A tyrosine on a helix of the target, a DUF86 domain-containing protein from Thermodesulfobacterium, offers a binder both a ring to lean on and a hydroxyl for hydrogen bonding. The site also includes charged helical residues, a nonpolar N-terminus and a proline-bearing loop.

Target sequence: MVYFIRARSYFKYVQDLLKDLHLYKTKPEEFRKKAREIFQTGLKALWSLSQITPPDHPPSFQEIWQKALESVDPEDQEVLLEAKKIVFSEDKEIDEVFNTLKNFSSVIQKTLKPIL

Starting design, a 93-residue helical minibinder: HEELERLKRRIEEAIERAEELIDRIWKAGKREEAEYLLWFLSRKLHEASELFVEAIKAAESDEEKARKLIKELEELLDFIFRVIIKNERKLEQ

Predicted structure:
Amino acid sequence: MVYFIRARSYFKYVQDLLKDLHLYKTKPEEFRKKAREIFQTGLKALWSLSQITPPDHPPSFQEIWQKALESVDPEDQEVLLEAKKIVFSEDKEIDEVFNTLKNFSSVIQKTLKPIL
Amino acid sequence: HEELERLKRRIEEAIERAEELIDRIWKAGKREEAEYLLWFLSRKLHEASELFVEAIKAAESDEEKARKLIKELEELLDFIFRVIIKNERKLEQ
Repeated sequence: MVYFIRARSYFKYVQDLLKDLHLYKTKPEEFRKKAREIFQTGLKALWSLSQITPPDHPPSFQEIWQKALESVDPEDQEVLLEAKKIVFSEDKEIDEVFNTLKNFSSVIQKTLKPIL
Repeated sequence: HEELERLKRRIEEAIERAEELIDRIWKAGKREEAEYLLWFLSRKLHEASELFVEAIKAAESDEEKARKLIKELEELLDFIFRVIIKNERKLEQ
């Protein structure tokens, strides 16, 4: 239970950000900034599953990304890859970004279900 | 026996309140403050969990050591709750 405080807390923030994301549909720059925040926070939630003790130093993005990929079922890894691609793309439609992040959040929820 | 069970419940309460506090700070837009407290409190709660496990082990064979560990755990939990309460009051201003 104590080992999962970070994973649960990061995921709660993902859910809160995603709930409010529709409010930014008329502000494309803010929407994309929030989309990247949702993505980065969700990776931290998944990465935290492998971290029994909080590390002494901040992890690199590559470390977080690799651990997040390893934490999900193999069939769900494509969802993470698509989310990474879409949040750093500027030519994707806002609805497509939104739907991709909903799928991303669902994979995180599925992965975290035993500790929720 | 009863002391250890009470301390387990205190640890569980501290976890729940810490997560709720951190969620409130994040919702208030204070991301850096929320993430700092998340790491600080999760580290302190990990320390409390380790003291609890050591106290259970000591209670089987070394009652004096168990009493010392229980006292250390009580003091650490008191500190953890003071940090939580201070930050809860800060949000209410």

That tyrosine is Y10, and the binder meets it with helices 1 and 2. All structures and binding outcomes here are computed predictions, and none has been measured.

## Round 1: K27H

With K27H in binder helix 1, predicted affinity falls sharply. The lysine lies against target D16 and forms a salt bridge, whereas histidine offers only a hydrogen bond. Binder W26 also loses touch with target Y10. A long, positive side chain probably suits this acidic spot better than a short, mostly neutral ring.

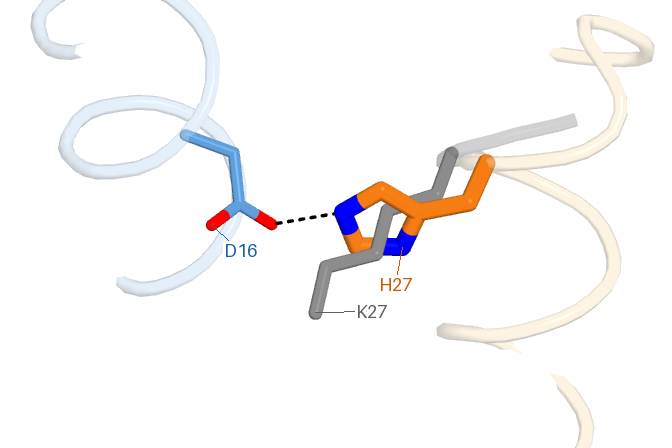
K27H beside target D16, with the old side chain gray, the new one orange and the target residue blue. In every panel, a dashed line is a polar contact in that particular model; a bond that most other predictions lack is treated as absent in the text.

## Round 2: I15W, R31W

Pairing I15W in helix 1 with R31W in helix 2 is predicted to impair binding severely. In the starting design, I15 rests on target M1, V2 and I5, and R31 pairs with target E37. The variant cannot be placed reliably, so added bulk and lost charge are both only suspects.

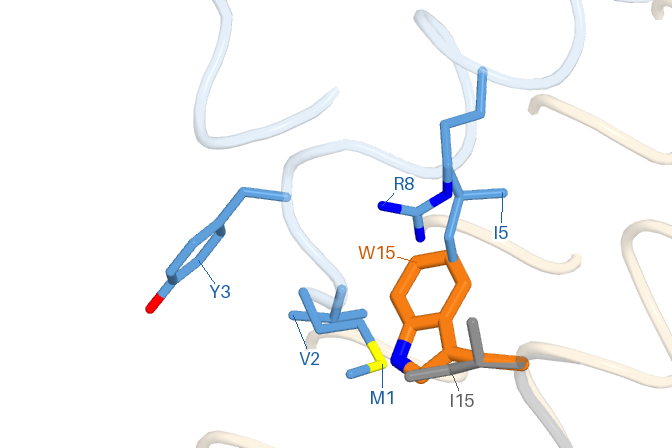
I15W overlaid on the earlier pose, near target M1, V2, Y3, I5 and R8.

## Round 3: I15V

The replacement I15V raises predicted affinity and gives a new running best. Valine, one carbon smaller, keeps the nonpolar contact with target V2 and I5 and gives up M1. The contacts alone do not explain the gain.

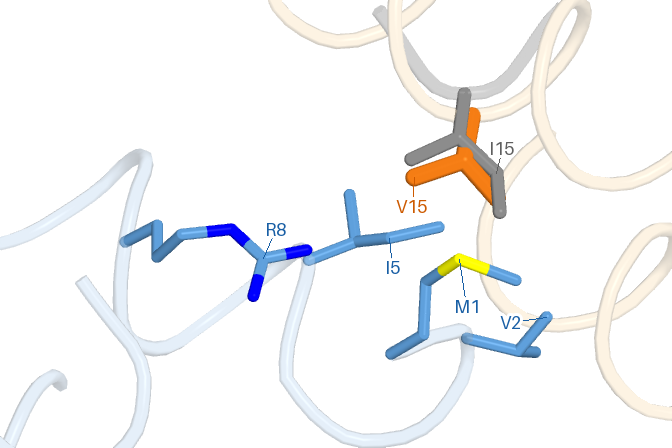
I15V with target M1, V2, I5 and R8.

## Round 4: E16K, E63P

E16K in helix 1 and E63P in helix 3 leave predicted affinity essentially unchanged, and neither is kept. These positions make no lasting contact with the target before or after, which may be why the pair is tolerated.

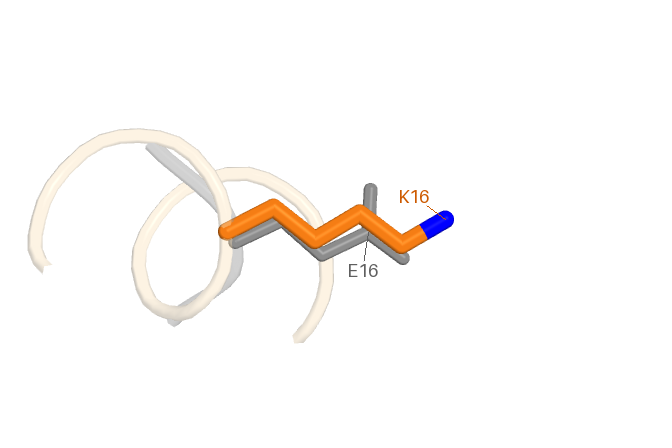
E16K, with no target residue near enough to draw.

## Round 5: K27M, E35A, H46F

After K27M, E35A and H46F, predicted affinity falls steeply. In helix 2 of the running best, E35 hydrogen-bonds to target Y10 and pairs with target K44, while H46 nestles among target Y3, I52, T53 and P54. Binder K27 only grazes target D16. Alanine cannot supply the glutamate's polar bonds, but the variant has no dependable placement, and any of the replacements may contribute.

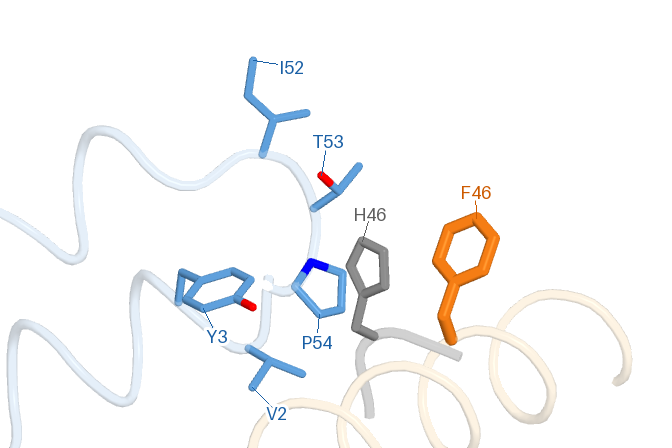
H46F among target V2, Y3, I52, T53 and P54.

## Round 6: E19D

E19D shortens an acidic side chain in helix 1 and is predicted to impair binding greatly. Glutamate lies along target I5 and R8 and forms a salt bridge with R8; aspartate pairs with target K12 instead. Binder W39, L45 and H46 also lose their packing against target R6, I5 and I52, respectively. Since the charge is the same, reach appears to matter here.

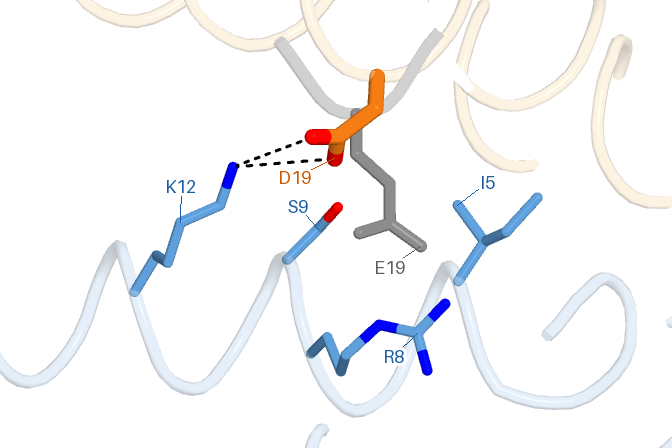
E19D with target I5, R8, S9 and K12.

## Round 7: I22Y, R31G, H46I

Combining I22Y, R31G and H46I brings a large fall in predicted affinity. Binder I22, in helix 1, only brushes target S9, and tyrosine may not fit there. Glycine cannot keep the salt bridge to target E37, and isoleucine removes the ring beside target Y3. With the variant's position unresolved, these remain possibilities.

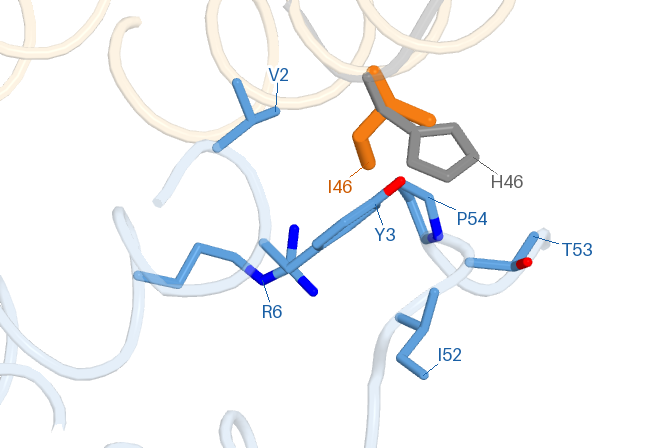
H46I superposed on the earlier pose, near target Y3, I52, T53 and P54.

## Round 8: D23N, R89E, E92D

Together, D23N, R89E and E92D are predicted to improve binding, and all enter the running best. In helix 1, D23 holds a negative charge close to target D16. The neutral asparagine hydrogen-bonds to D16 and rests against target K12. Relief of repulsion is a plausible cause, since positions 89 and 92 in helix 3 have no stable target contact, but D23N is not tested alone.

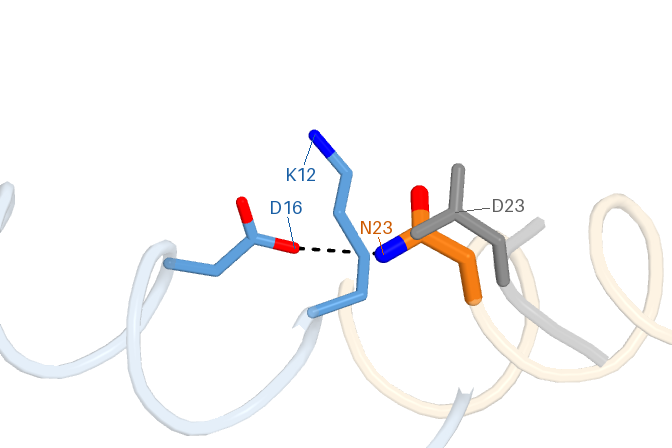
D23N beside target K12 and D16.

## Round 9: V15K, R31P, W39Y

With V15K, R31P and W39Y, predicted affinity falls far below the running best. Lysine loses target I5 and brings positive charge near target R8, while proline gives up the salt bridge to target E37. Tyrosine still touches target W47 and P55 but lacks the tryptophan's hydrogen bond to Y10. Elsewhere, binder S42 loses its hydrogen bond to target R6, and a new salt bridge from binder R43 to target D56 evidently does not compensate.

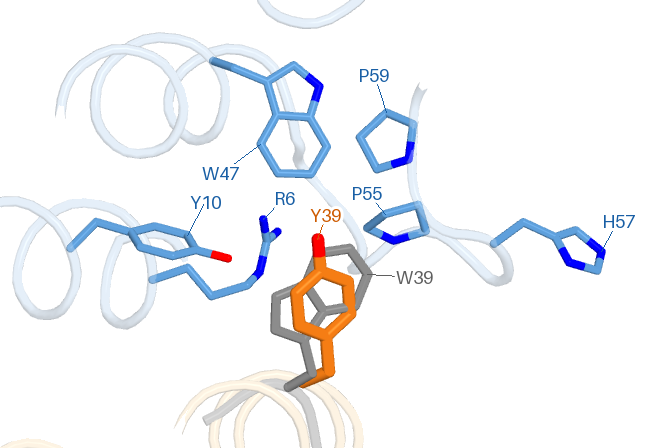
W39Y with target R6, Y10, W47 and P55.

## Round 10: L45M, H46Q

L45M and H46Q, both in helix 2, lower predicted affinity. Leucine sits against target I5, whereas methionine only skims V2 and I5. Glutamine keeps target Y3 but trades packing against I52 and P54 for a hydrogen bond to the I52 backbone. Binder V15 also loses target I5, and binder R43 its bond to the target P55 backbone, suggesting a looser fit overall.

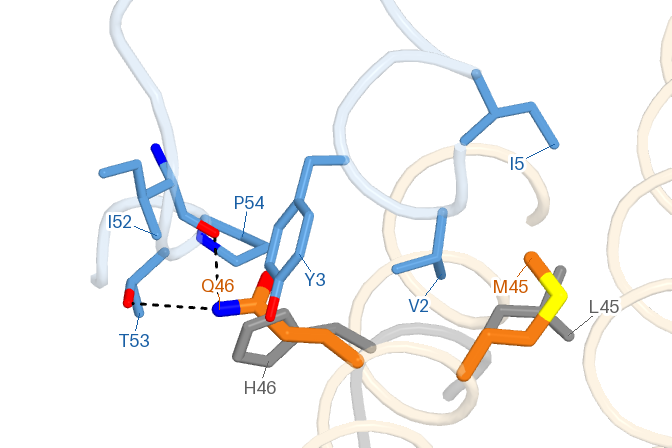
H46Q and L45M with target V2, Y3, I5, I52, T53 and P54.

## Round 11: K27G, E35S, E50Q

The set K27G, E35S and E50Q is predicted to impair binding heavily. No trustworthy arrangement of the complex emerges. Serine is probably too short to link target Y10 and K44 as glutamate does, and glycine may loosen helix 1 while removing the charge near target D16. Binder E50 has no persistent target contact to lose.

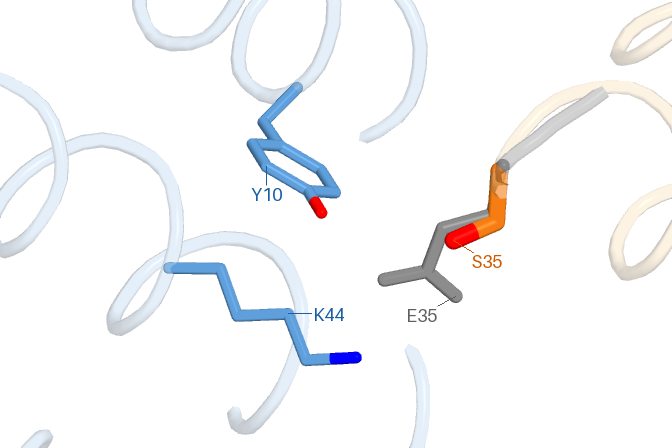
E35S overlaid on the earlier pose, beside target Y10 and K44.

## Round 12: W26F, R31K

With W26F and R31K, predicted affinity rises, and both pass into the running best. The smaller ring in helix 1 stays against target Y10 and Y13 while releasing S9. Lysine preserves the salt bridge to target E37, though it lies near the like charge of target K44. Binder K27 settles against target D16, and binder H46 leaves target I52. These mixed shifts do not single out either replacement.

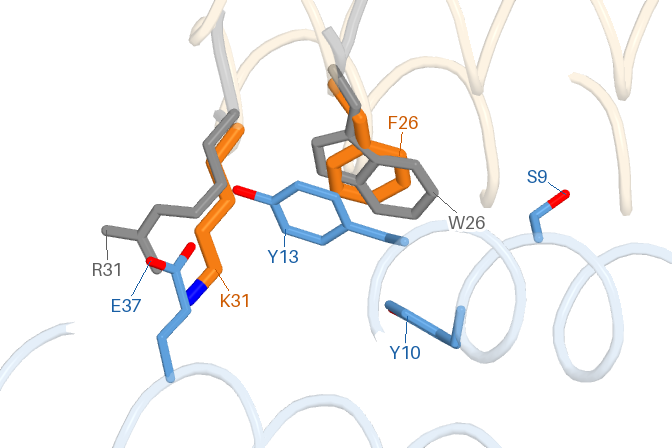
W26F and R31K with target S9, Y10, Y13 and E37.

## Round 13: L38Y, W39L

L38Y and W39L, in the middle of helix 2, send predicted affinity sharply down. Binder L38 is surrounded by target I5, R6, S9 and Y10, where tyrosine may be too large. Binder W39 spans target R6, W47, P54 and P55 and hydrogen-bonds to Y10; leucine has neither that breadth nor a side-chain donor. The variant's own contacts are too uncertain to read.

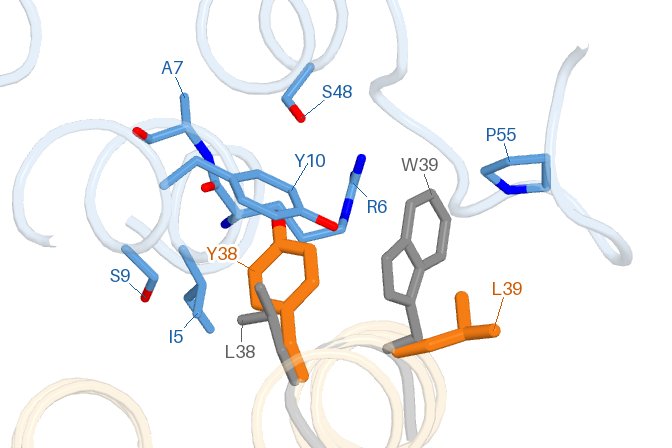
L38Y and W39L set on the earlier pose, near target I5, R6, S9, Y10 and P55.

## Round 14: K31R

Restoring arginine through K31R leaves predicted affinity about level, so lysine stays. Either side chain pairs with target E37, and losing the close approach to target K44 brings no evident benefit. This points to W26F as the likely source of the gain in round 12.

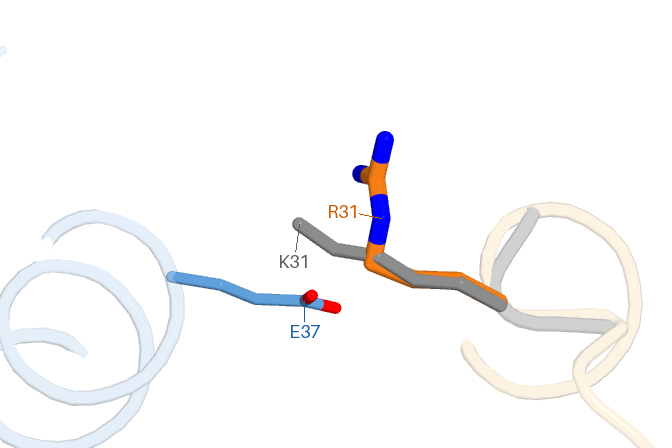
K31R beside target E37.

## Round 15: I22Q, F26I, E35Y

When I22Q, F26I and E35Y come together, predicted affinity falls a long way. The binder gives up a nonpolar side chain near target S9, the ring against target Y10 and Y13, and the acid paired with target K44. Its new placement is unreliable, and the effects cannot be separated.

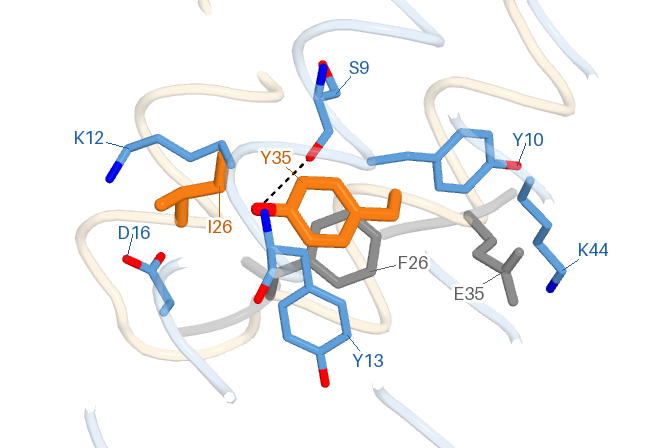
E35Y and F26I with target S9, Y10, Y13 and K44.

## Round 16: V15W, H46F

V15W with H46F is predicted to impair binding. Tryptophan adds target M1 and R8 to the valine's contacts, and phenylalanine keeps target Y3 while exchanging P54 for I52 and T53. Binder R43 gains bonds to target D56 and the P54 backbone, but binder L45 and S49 lose target I5 and V2, respectively. The larger side chains may lift helix 2 off the target's N-terminus.

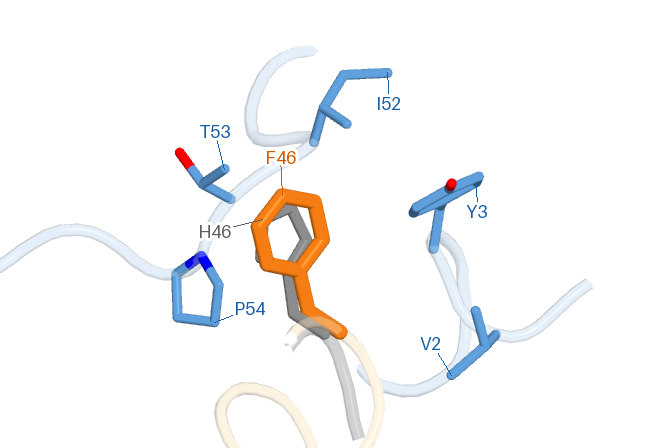
H46F surrounded by target V2, Y3, I52, T53 and P54.

## Round 17: E19T, I22E, F26L

E19T, I22E and F26L, all in helix 1, produce a steep fall in predicted affinity. Threonine cannot form the salt bridge to target R8, glutamate puts a charge near target S9, and leucine offers no ring to target Y10 and Y13. No credible bound structure is available to tell these explanations apart.

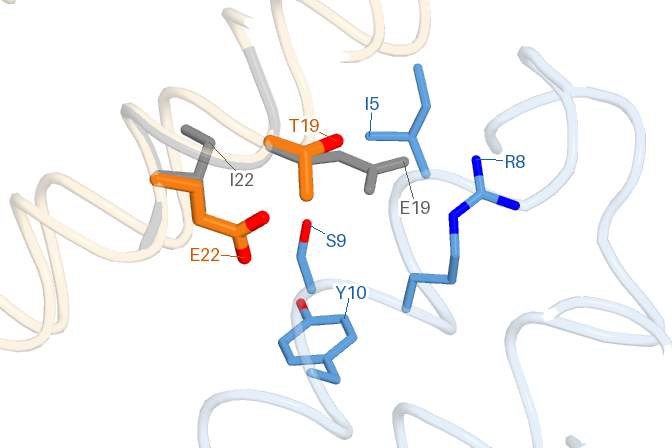
E19T and I22E overlaid on the earlier pose, near target I5, R8, S9 and Y10.

## What the predictions favor

The overall best is the design from round 12, carrying I15V, D23N, W26F, R31K, R89E and E92D. Its predicted affinity is far above that of the start, and its interface is modelled with confidence.

Final sequence: HEELERLKRRIEEAVERAEELINRIFKAGKKEEAEYLLWFLSRKLHEASELFVEAIKAAESDEEKARKLIKELEELLDFIFRVIIKNEEKLDQ

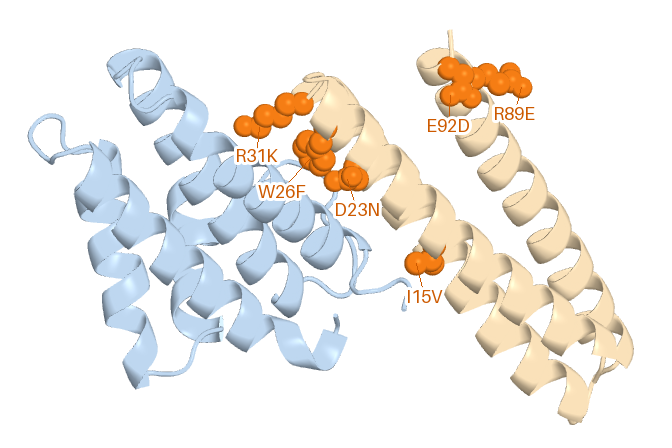
The final complex, with the target pale blue, the binder pale orange and side chains that differ from the start as orange spheres.

On binder helix 1, the predictions favor a small nonpolar residue at 15 against target V2 and I5, and a glutamate at 19 that reaches target R8. Phenylalanine suits 26, against target Y10 and Y13. Near target D16, they favor lysine at 27 and probably a neutral amide at 23.

On helix 2, they favor either lysine or arginine at 31 for target E37. Binder E35, L38 and W39 gather around target Y10, contributing an acid, a compact hydrophobe and a broad ring that donates a hydrogen bond. Binder L45 covers target V2 and I5, and binder H46 meets target Y3 and P54. Support for keeping these five comes from their contacts and from combined replacements, so their individual importance is less certain.

The predictions weigh against shortening the acid at 19, placing like charges together around target D16 or R8, stripping the side chains around target Y10, and adding bulk near the target's N-terminus merely to gain contact.